Side-chain changes in a minibinder against a Chloroflexota histidine kinase

The target was a histidine kinase from Chloroflexota, or possibly one domain of it: MTEVQEASVLVVEDNMDNMFVVVELLHHEVGVYFVDSTVTGYELFKMLDNKPNLTPHLILLDIQIPGEDGYTVLKRIRQHPRLTTTRVVAITANVMPQDVERATQAGFDGFIGKPINFERFPEQIKRILQGEAIWEAQ

The starting binder had 67 residues: MKEYREELERLAENGGDPAEQRRLFDYYYARRRRAKSREERREALRIAIEIVFLGAEIRAAREAAAQ

Co-folded model of the target and the binder:
């Protein structure tokens, strides 16, 4: 059994097309078996409350969800007692150097730009699960 | 699967018609299950995903132009 197949990844994304793509790539190109998905940071915390054994290794957080500050969500994630070792990677279409710098200073473990690149995304996730920080606009 | 380029061009010409997008997606996504190799399965999935992104992009562009 590979490390990837034991990994638990949680995806926070409100756009159903993006959600579909990310989940399909995680399952079929990366090989992650345990994928959970939700549409907002608010729903993320409800999901954690409803699933007391859910302890994701990685959260992919879309920081451009309307009506929700992704940096505030990150701060709440860092304060959650079950998520102390969870890596949190930002997904965003805003990929200017200042956006990357802000994400780094806020304490994200990595940064992946949208649109999700079919060829690069699986490799990016595998590197993240191995402990590497990914700071790639694409 | 080179024939898919012509189908994507047709999707663009019809303005990203959701019914046409769904039909094209279903065709390539189903081929993923019938693929005889990992490479064929991966290519079919790549094409299905490309159809999703292209349709959304075309509709977004048409909505912007209509305003």
């Amino acid at each position: 059994m590979t490390e990837v197949q034991e990994a638990s990844v949680l995806v926070v994304e409100d756009n159903m097309d993006n959600m579909f793509v990310v989940v399909e790539l995680l399952h079929h190109e990366v090989g992650v078996y345990f994928v959970d998905s939700t549409v907002t940071g608010y729903e993320l915390f409800k999901m954690l409350d409803n699933k007391p054994n859910l302890t994701p290794h990685l959260i992919l957080l879309d920081i451009q969800i309307p009506g929700e500050d992704g940096y505030t969500v990150l701060k709440r994630i860092r304060q959650h007692p079950r998520l102390t070792t969870t890596r949190v990677v930002a997904i965003t279409a805003n990929v200017m150097p200042q956006d990357v710098e802000r994400a780094t200073q806020a304490g994200f473990d990595g940064f992946i730009g949208k649109p999700i690149n079919f060829e690069r995304f699986p490799e990016q996730i595998k590197r993240i699960l191995q402990g590497e920080a990914i700071w790639e606009a694409q | 699967m080179k024939e898919y380029r012509e189908e994507l061009e047709r999707l663009a010409e019809n303005g990203g018609d959701p019914a046409e997008q769904r039909r094209l997606f279903d065709y390539y996504y189903a081929r993923r299950r019938r693929a005889k190799s990992r490479e064929e399965r991966r290519e079919a999935l790549r094409i299905a995903i490309e159809i999703v992104f292209l349709g959304a992009e075309i509709r977004a562009a048409r909505e912007a132009a209509a305003q």

All structures and binding changes described here were computed predictions, not experimental observations.

The first design changed isoleucine 49 to valine and phenylalanine 53 to alanine in the binder's third helix. It was expected to bind far more tightly than the start and became the reference, the design on which subsequent changes were made and judged. The start had no reliably modelled complex, whereas Val49 now rested against target Val21 and Phe118, and Ala53 against target Pro115. Smaller side chains probably let the helix approach, although neither change was tested alone.

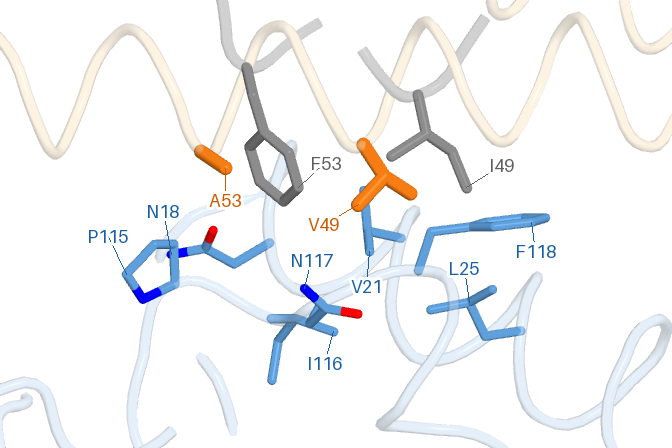
Isoleucine 49 to valine and phenylalanine 53 to alanine, with old side chains gray, new ones orange, and target residues, including Val21, Pro115 and Phe118, blue. Only one of the repeated predictions is pictured each time, with dashes for its possible hydrogen bonds; the text goes by what most predictions agree on, which may be fewer bonds.

Changing glutamate 57 to tyrosine, further along that helix, gave a roughly equivalent predicted binder and was not kept. The glutamate had only grazed target Pro115, and the tyrosine found no lasting contact.

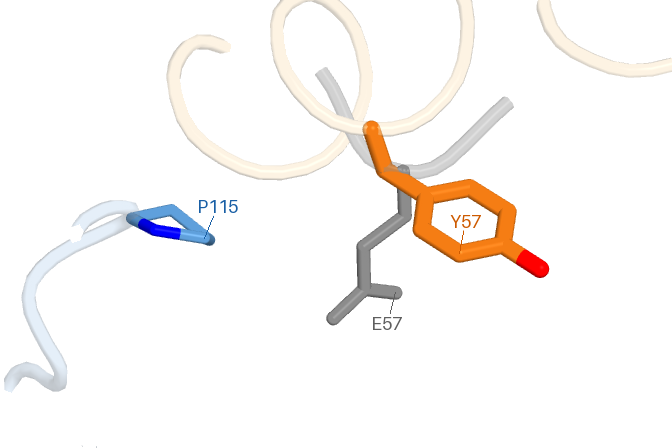
Glutamate 57 to tyrosine, near target Pro115.

With arginine 32 changed to tyrosine in the second helix, predicted binding improved, and this design became the reference. The arginine had formed a salt bridge with target Glu24. The tyrosine hydrogen-bonded to that residue and lay against both it and target Phe20, suggesting that the ring added nonpolar contact while its hydroxyl preserved a polar one. Binder Leu45 also reached target Val21, while binder Tyr29 left Glu24.

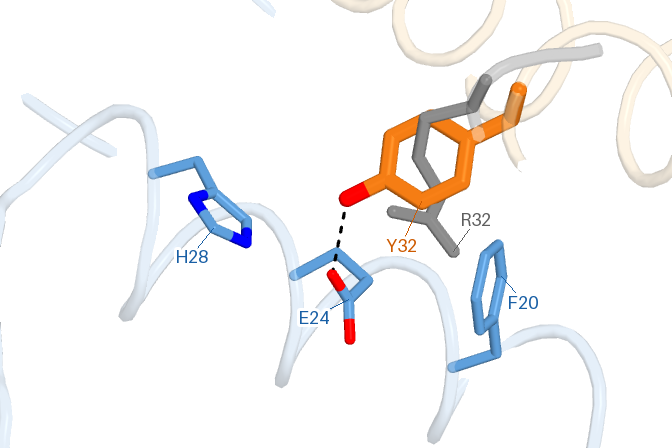
Arginine 32 to tyrosine, near target Phe20, Glu24 and His28.

According to the prediction, changing tyrosine 32 to proline made the binder worse at holding the target, so tyrosine stayed. Proline reached neither target Phe20 nor Glu24 and may have distorted the helix. New hydrogen bonds from binder Gln21 and Tyr29 to target Asp17 and Glu24, respectively, apparently did not compensate.

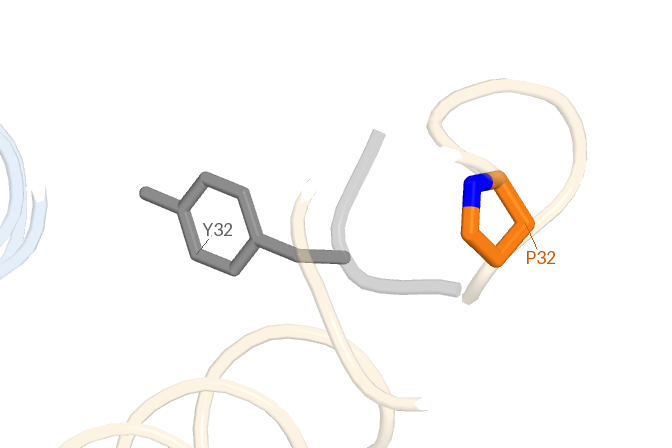
Tyrosine 32 to proline, with the old binder superimposed on the new pose.

When phenylalanine 25 was changed to tyrosine in the second helix and alanine 48 to lysine in the third, the modelled complex was weaker, and both were dropped. The phenylalanine had covered target Asp17, Phe20 and Val21; the tyrosine retained only Asp17, hydrogen-bonding to its backbone. Lys48 lay against Phe20, where alanine had brushed Val21. Either polar group may have suited this nonpolar patch poorly.

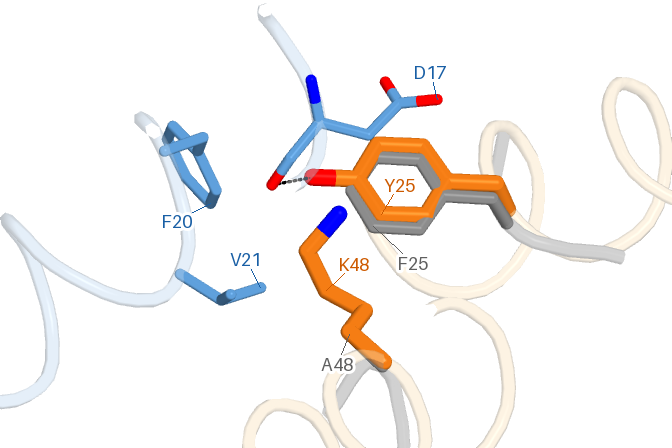
Phenylalanine 25 to tyrosine and alanine 48 to lysine, near target Asp17, Phe20 and Val21.

A design changing arginine 42 to lysine and arginine 46 to tyrosine, in the third helix, was expected to bind about as tightly as the reference, which stood. Lysine preserved the positive charge and the salt bridge to target Glu29, and both positions still touched target Phe118.

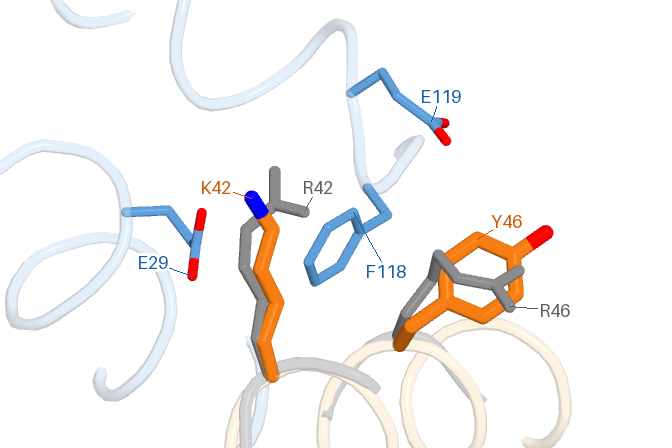
Arginine 42 to lysine and arginine 46 to tyrosine, near target Glu29, Phe118 and Glu119.

Changing arginine 42 to leucine, arginine 46 to alanine and alanine 53 to methionine gave a far poorer predicted binder, which was discarded. It could not be placed reliably on the target. Losing the charge that paired with target Glu29 and adding bulk beside target Pro115 were both plausible causes.

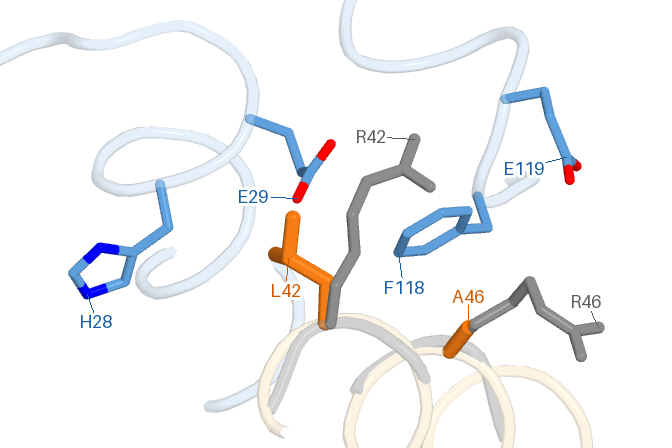
Arginine 42 to leucine and arginine 46 to alanine, superimposed on the earlier pose near target Glu29 and Phe118.

With valine 52 changed to proline, predicted binding was severely impaired, and the reference was retained. The valine had sat against target Asp17 and Asn18, but the variant had no dependable binding position. Proline lacks a backbone amide hydrogen and probably disrupted the third helix.

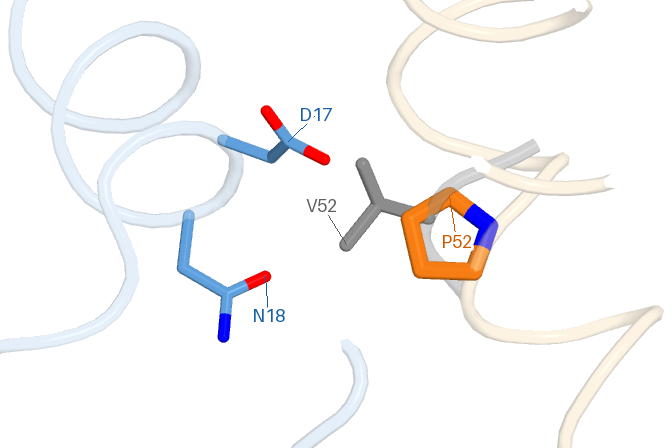
Valine 52 to proline, near target Asp17 and Asn18.

In the prediction, changing tyrosine 29 to leucine in the second helix and valine 52 to leucine made the binder better at holding the target, giving a new reference. Position 29 stayed against target Phe20, although binder Phe25 lost that contact. Leu52 kept target Asp17 and exchanged Asn18 for Val21. That more hydrophobic pairing may have helped, but the two changes were not separated.

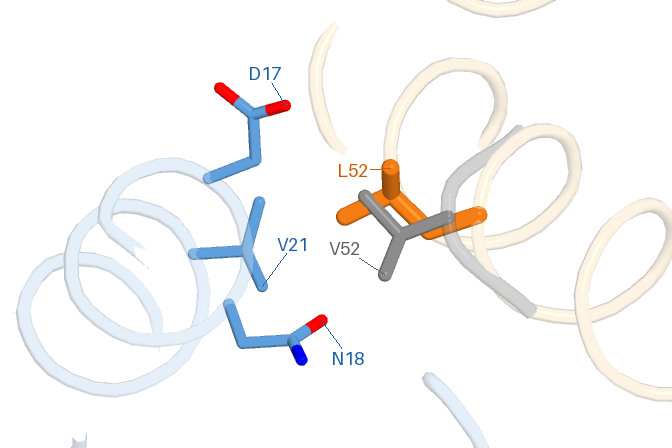
Valine 52 to leucine, near target Asp17, Asn18 and Val21.

When arginine 46 was changed to isoleucine and alanine 53 to leucine, the computed complex was far weaker, and neither was kept. The old residues had touched target Phe118 and Pro115, respectively; no trustworthy arrangement emerged for the new ones. Phenylalanine, methionine and leucine at position 53 had now each accompanied that result, suggesting limited room there.

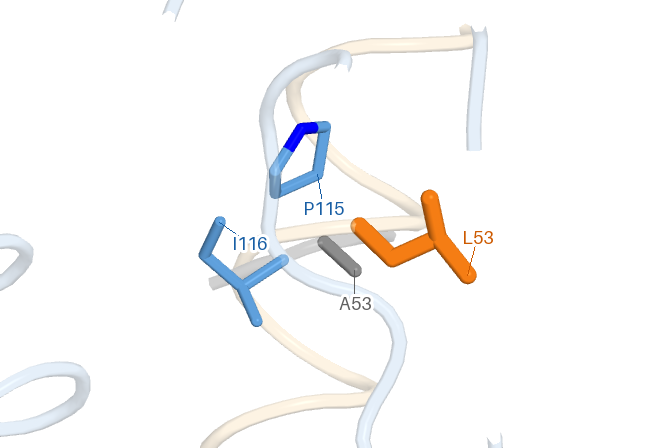
Alanine 53 to leucine, near target Pro115 and Ile116.

A design changing leucine 29 to phenylalanine, leucine 45 to aspartate and valine 49 to alanine was expected to bind far more weakly and was set aside. Its contacts could not be assigned. From the third helix, Leu45 had spanned target Val21, Glu24, Leu25 and Phe118, so aspartate would probably have buried a negative charge beside another, though the accompanying changes may have contributed.

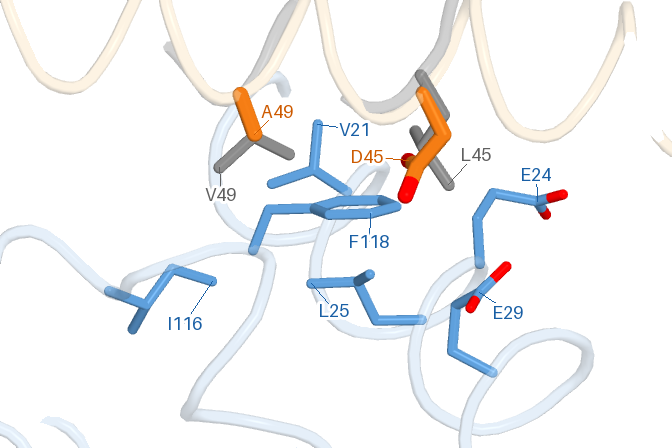
Leucine 45 to aspartate and valine 49 to alanine, superimposed on the earlier pose near target Val21, Glu24, Leu25 and Phe118.

With lysine 36 changed to arginine in a binder loop, predicted binding was essentially unchanged, and lysine remained. Neither side chain engaged the target consistently.

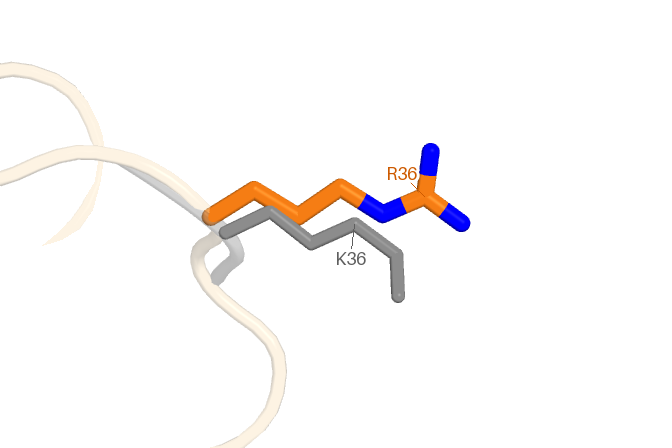
Lysine 36 to arginine, with no target residue nearby.

Changing arginine 62 to lysine, late in the third helix, was predicted to make little difference to the binder's hold and was not adopted. Both residues lay outside the interface.

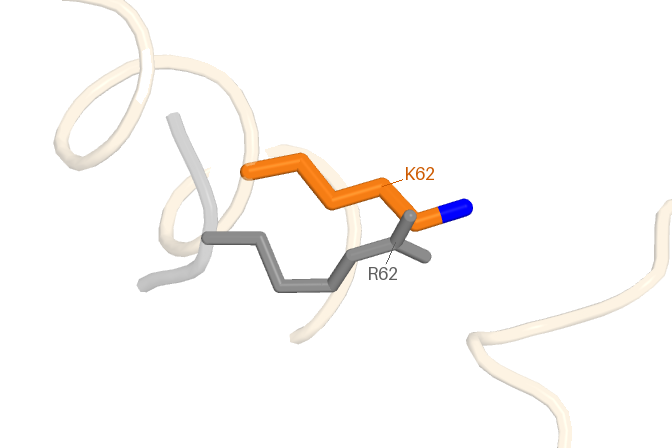
Arginine 62 to lysine, with no target residue nearby.

When arginine 22 was changed to alanine and phenylalanine 25 to glycine in the second helix, the modelled complex was far weaker, and the reference stood. Position 22 lost its salt bridge to target Asp17, and position 25 its packing against Asp17 and Val21. Binder Leu29 now touched Asp17, but binder Asp26 also approached it, probably adding repulsion.

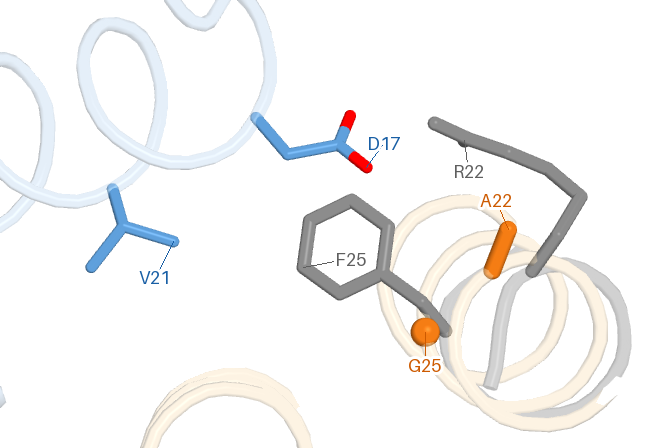
Arginine 22 to alanine and phenylalanine 25 to glycine, near target Asp17 and Val21.

Changing phenylalanine 25 to leucine, arginine 46 to asparagine and valine 49 to glutamate gave a much poorer predicted binder, also discarded. The binder shifted, Leu25 lost target Val21, and binder Arg38 and Arg41 replaced Arg42 as partners of target Glu29. Asn46 and Glu49 hydrogen-bonded to the target backbone at Phe118 and Ile116, respectively, but placing a carboxylate among nonpolar side chains was probably costly.

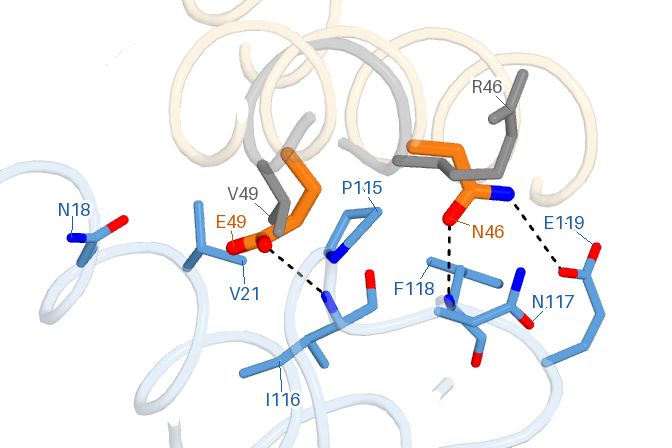
Arginine 46 to asparagine and valine 49 to glutamate, near target Val21, Ile116 and Phe118, with the old binder superimposed on the new pose.

A design changing leucine 45 to methionine and valine 49 to leucine was expected to bind far more weakly and was not retained. Both positions still met target Val21 and Phe118, but Met45 lost target Glu24 and Leu25. A salt bridge from binder Arg46 to target Glu119 appeared without rescuing the design. Since both replacements were hydrophobic, shape seemed to matter here.

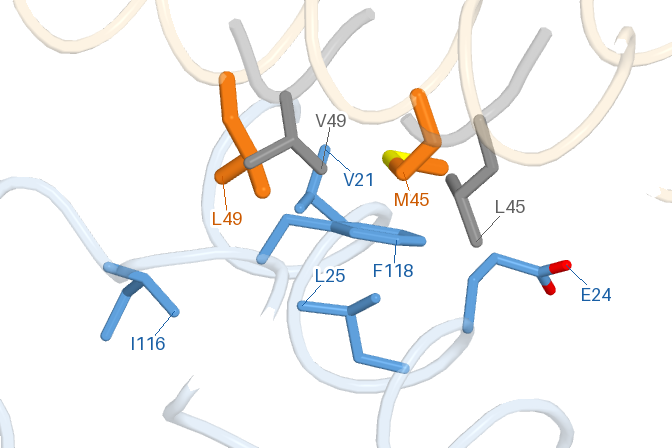
Leucine 45 to methionine and valine 49 to leucine, near target Val21, Glu24, Leu25 and Phe118.

Changing glutamate 9 to arginine in the first helix, with glutamate 43 to alanine and alanine 48 to leucine in the third, gave a better predicted binder, which became the reference. None of the old residues had held a steady contact, and among the new ones only Leu48 reached the target, lightly touching Phe20 and Val21. Binder Arg46 gained a salt bridge to target Glu119. The added nonpolar surface or a more positive charge facing an acidic site may have helped, but the contacts did not settle the cause.

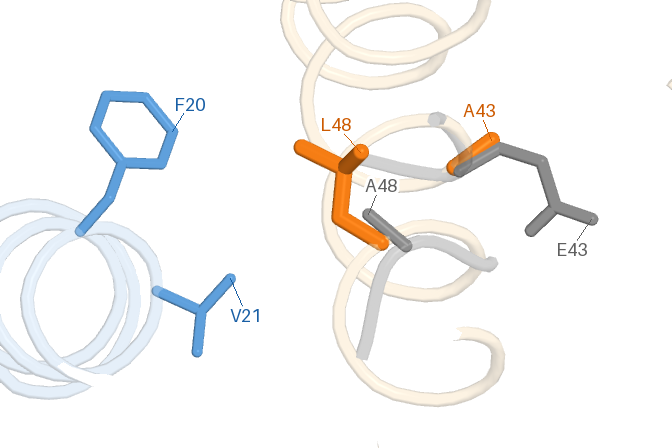
Alanine 48 to leucine and glutamate 43 to alanine, with target Phe20 and Val21.

With glutamate 7 changed to aspartate, arginine 34 to alanine and glutamate 57 to tyrosine, one in each helix, predicted binding was about the same, and none was carried forward. These positions made no stable target contact before or after.

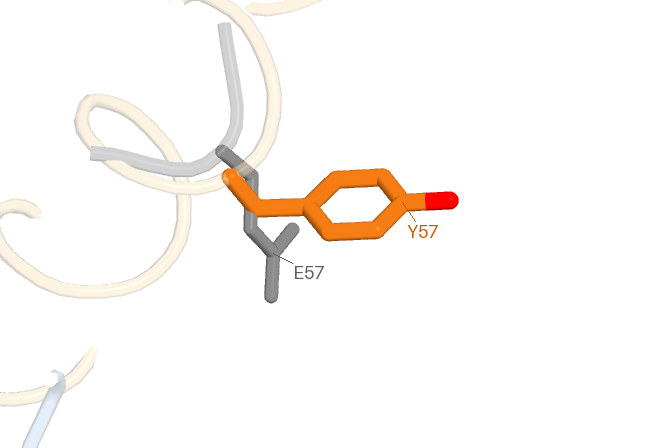
Glutamate 57 to tyrosine, with no target residue nearby.

According to the prediction, changing proline 18 to leucine in the second helix left the binder scarcely better or worse at holding the target, so proline stayed. Neither residue took a lasting part in the interface.

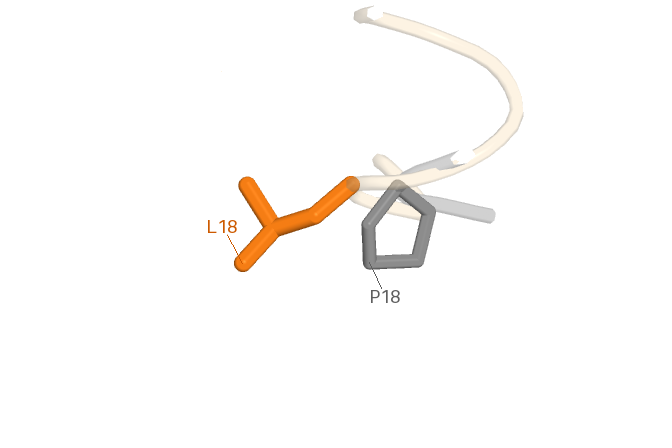
Proline 18 to leucine, with no target residue nearby.

The best design, predicted to bind far better than the start, carried Arg9, Leu29, Tyr32, Ala43, Leu48, Val49, Leu52 and Ala53: MKEYREELRRLAENGGDPAEQRRLFDYYLARYRRAKSREERRAALRILVEILALGAEIRAAREAAAQ

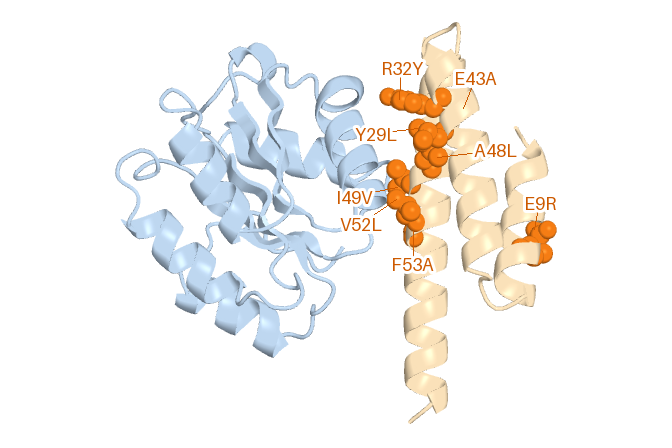
The final complex, with the target pale blue, the binder pale orange and side chains differing from the start as orange spheres.

Overall, the predictions favored a closely fitted hydrophobic face on the binder's second and third helices. Leu45 and Val49 lay against target Val21 and Phe118, Phe25 and Leu52 against target Asp17 and Val21, Leu29 against target Phe20, and a small Ala53 against target Pro115. Tyr32, the only improvement isolated as a single change, combined ring packing with a hydrogen bond to target Glu24. Around this face, positive side chains at binder positions 22, 42 and 46 paired with target Asp17, Glu29 and Glu119, respectively, although tyrosine was tolerated at 46. The predictions disfavored proline at helical positions 32 and 52. On the less certain evidence of combined changes, they also disfavored bulk at 53, replacement of Phe25, and acidic or differently shaped side chains at 45 and 49.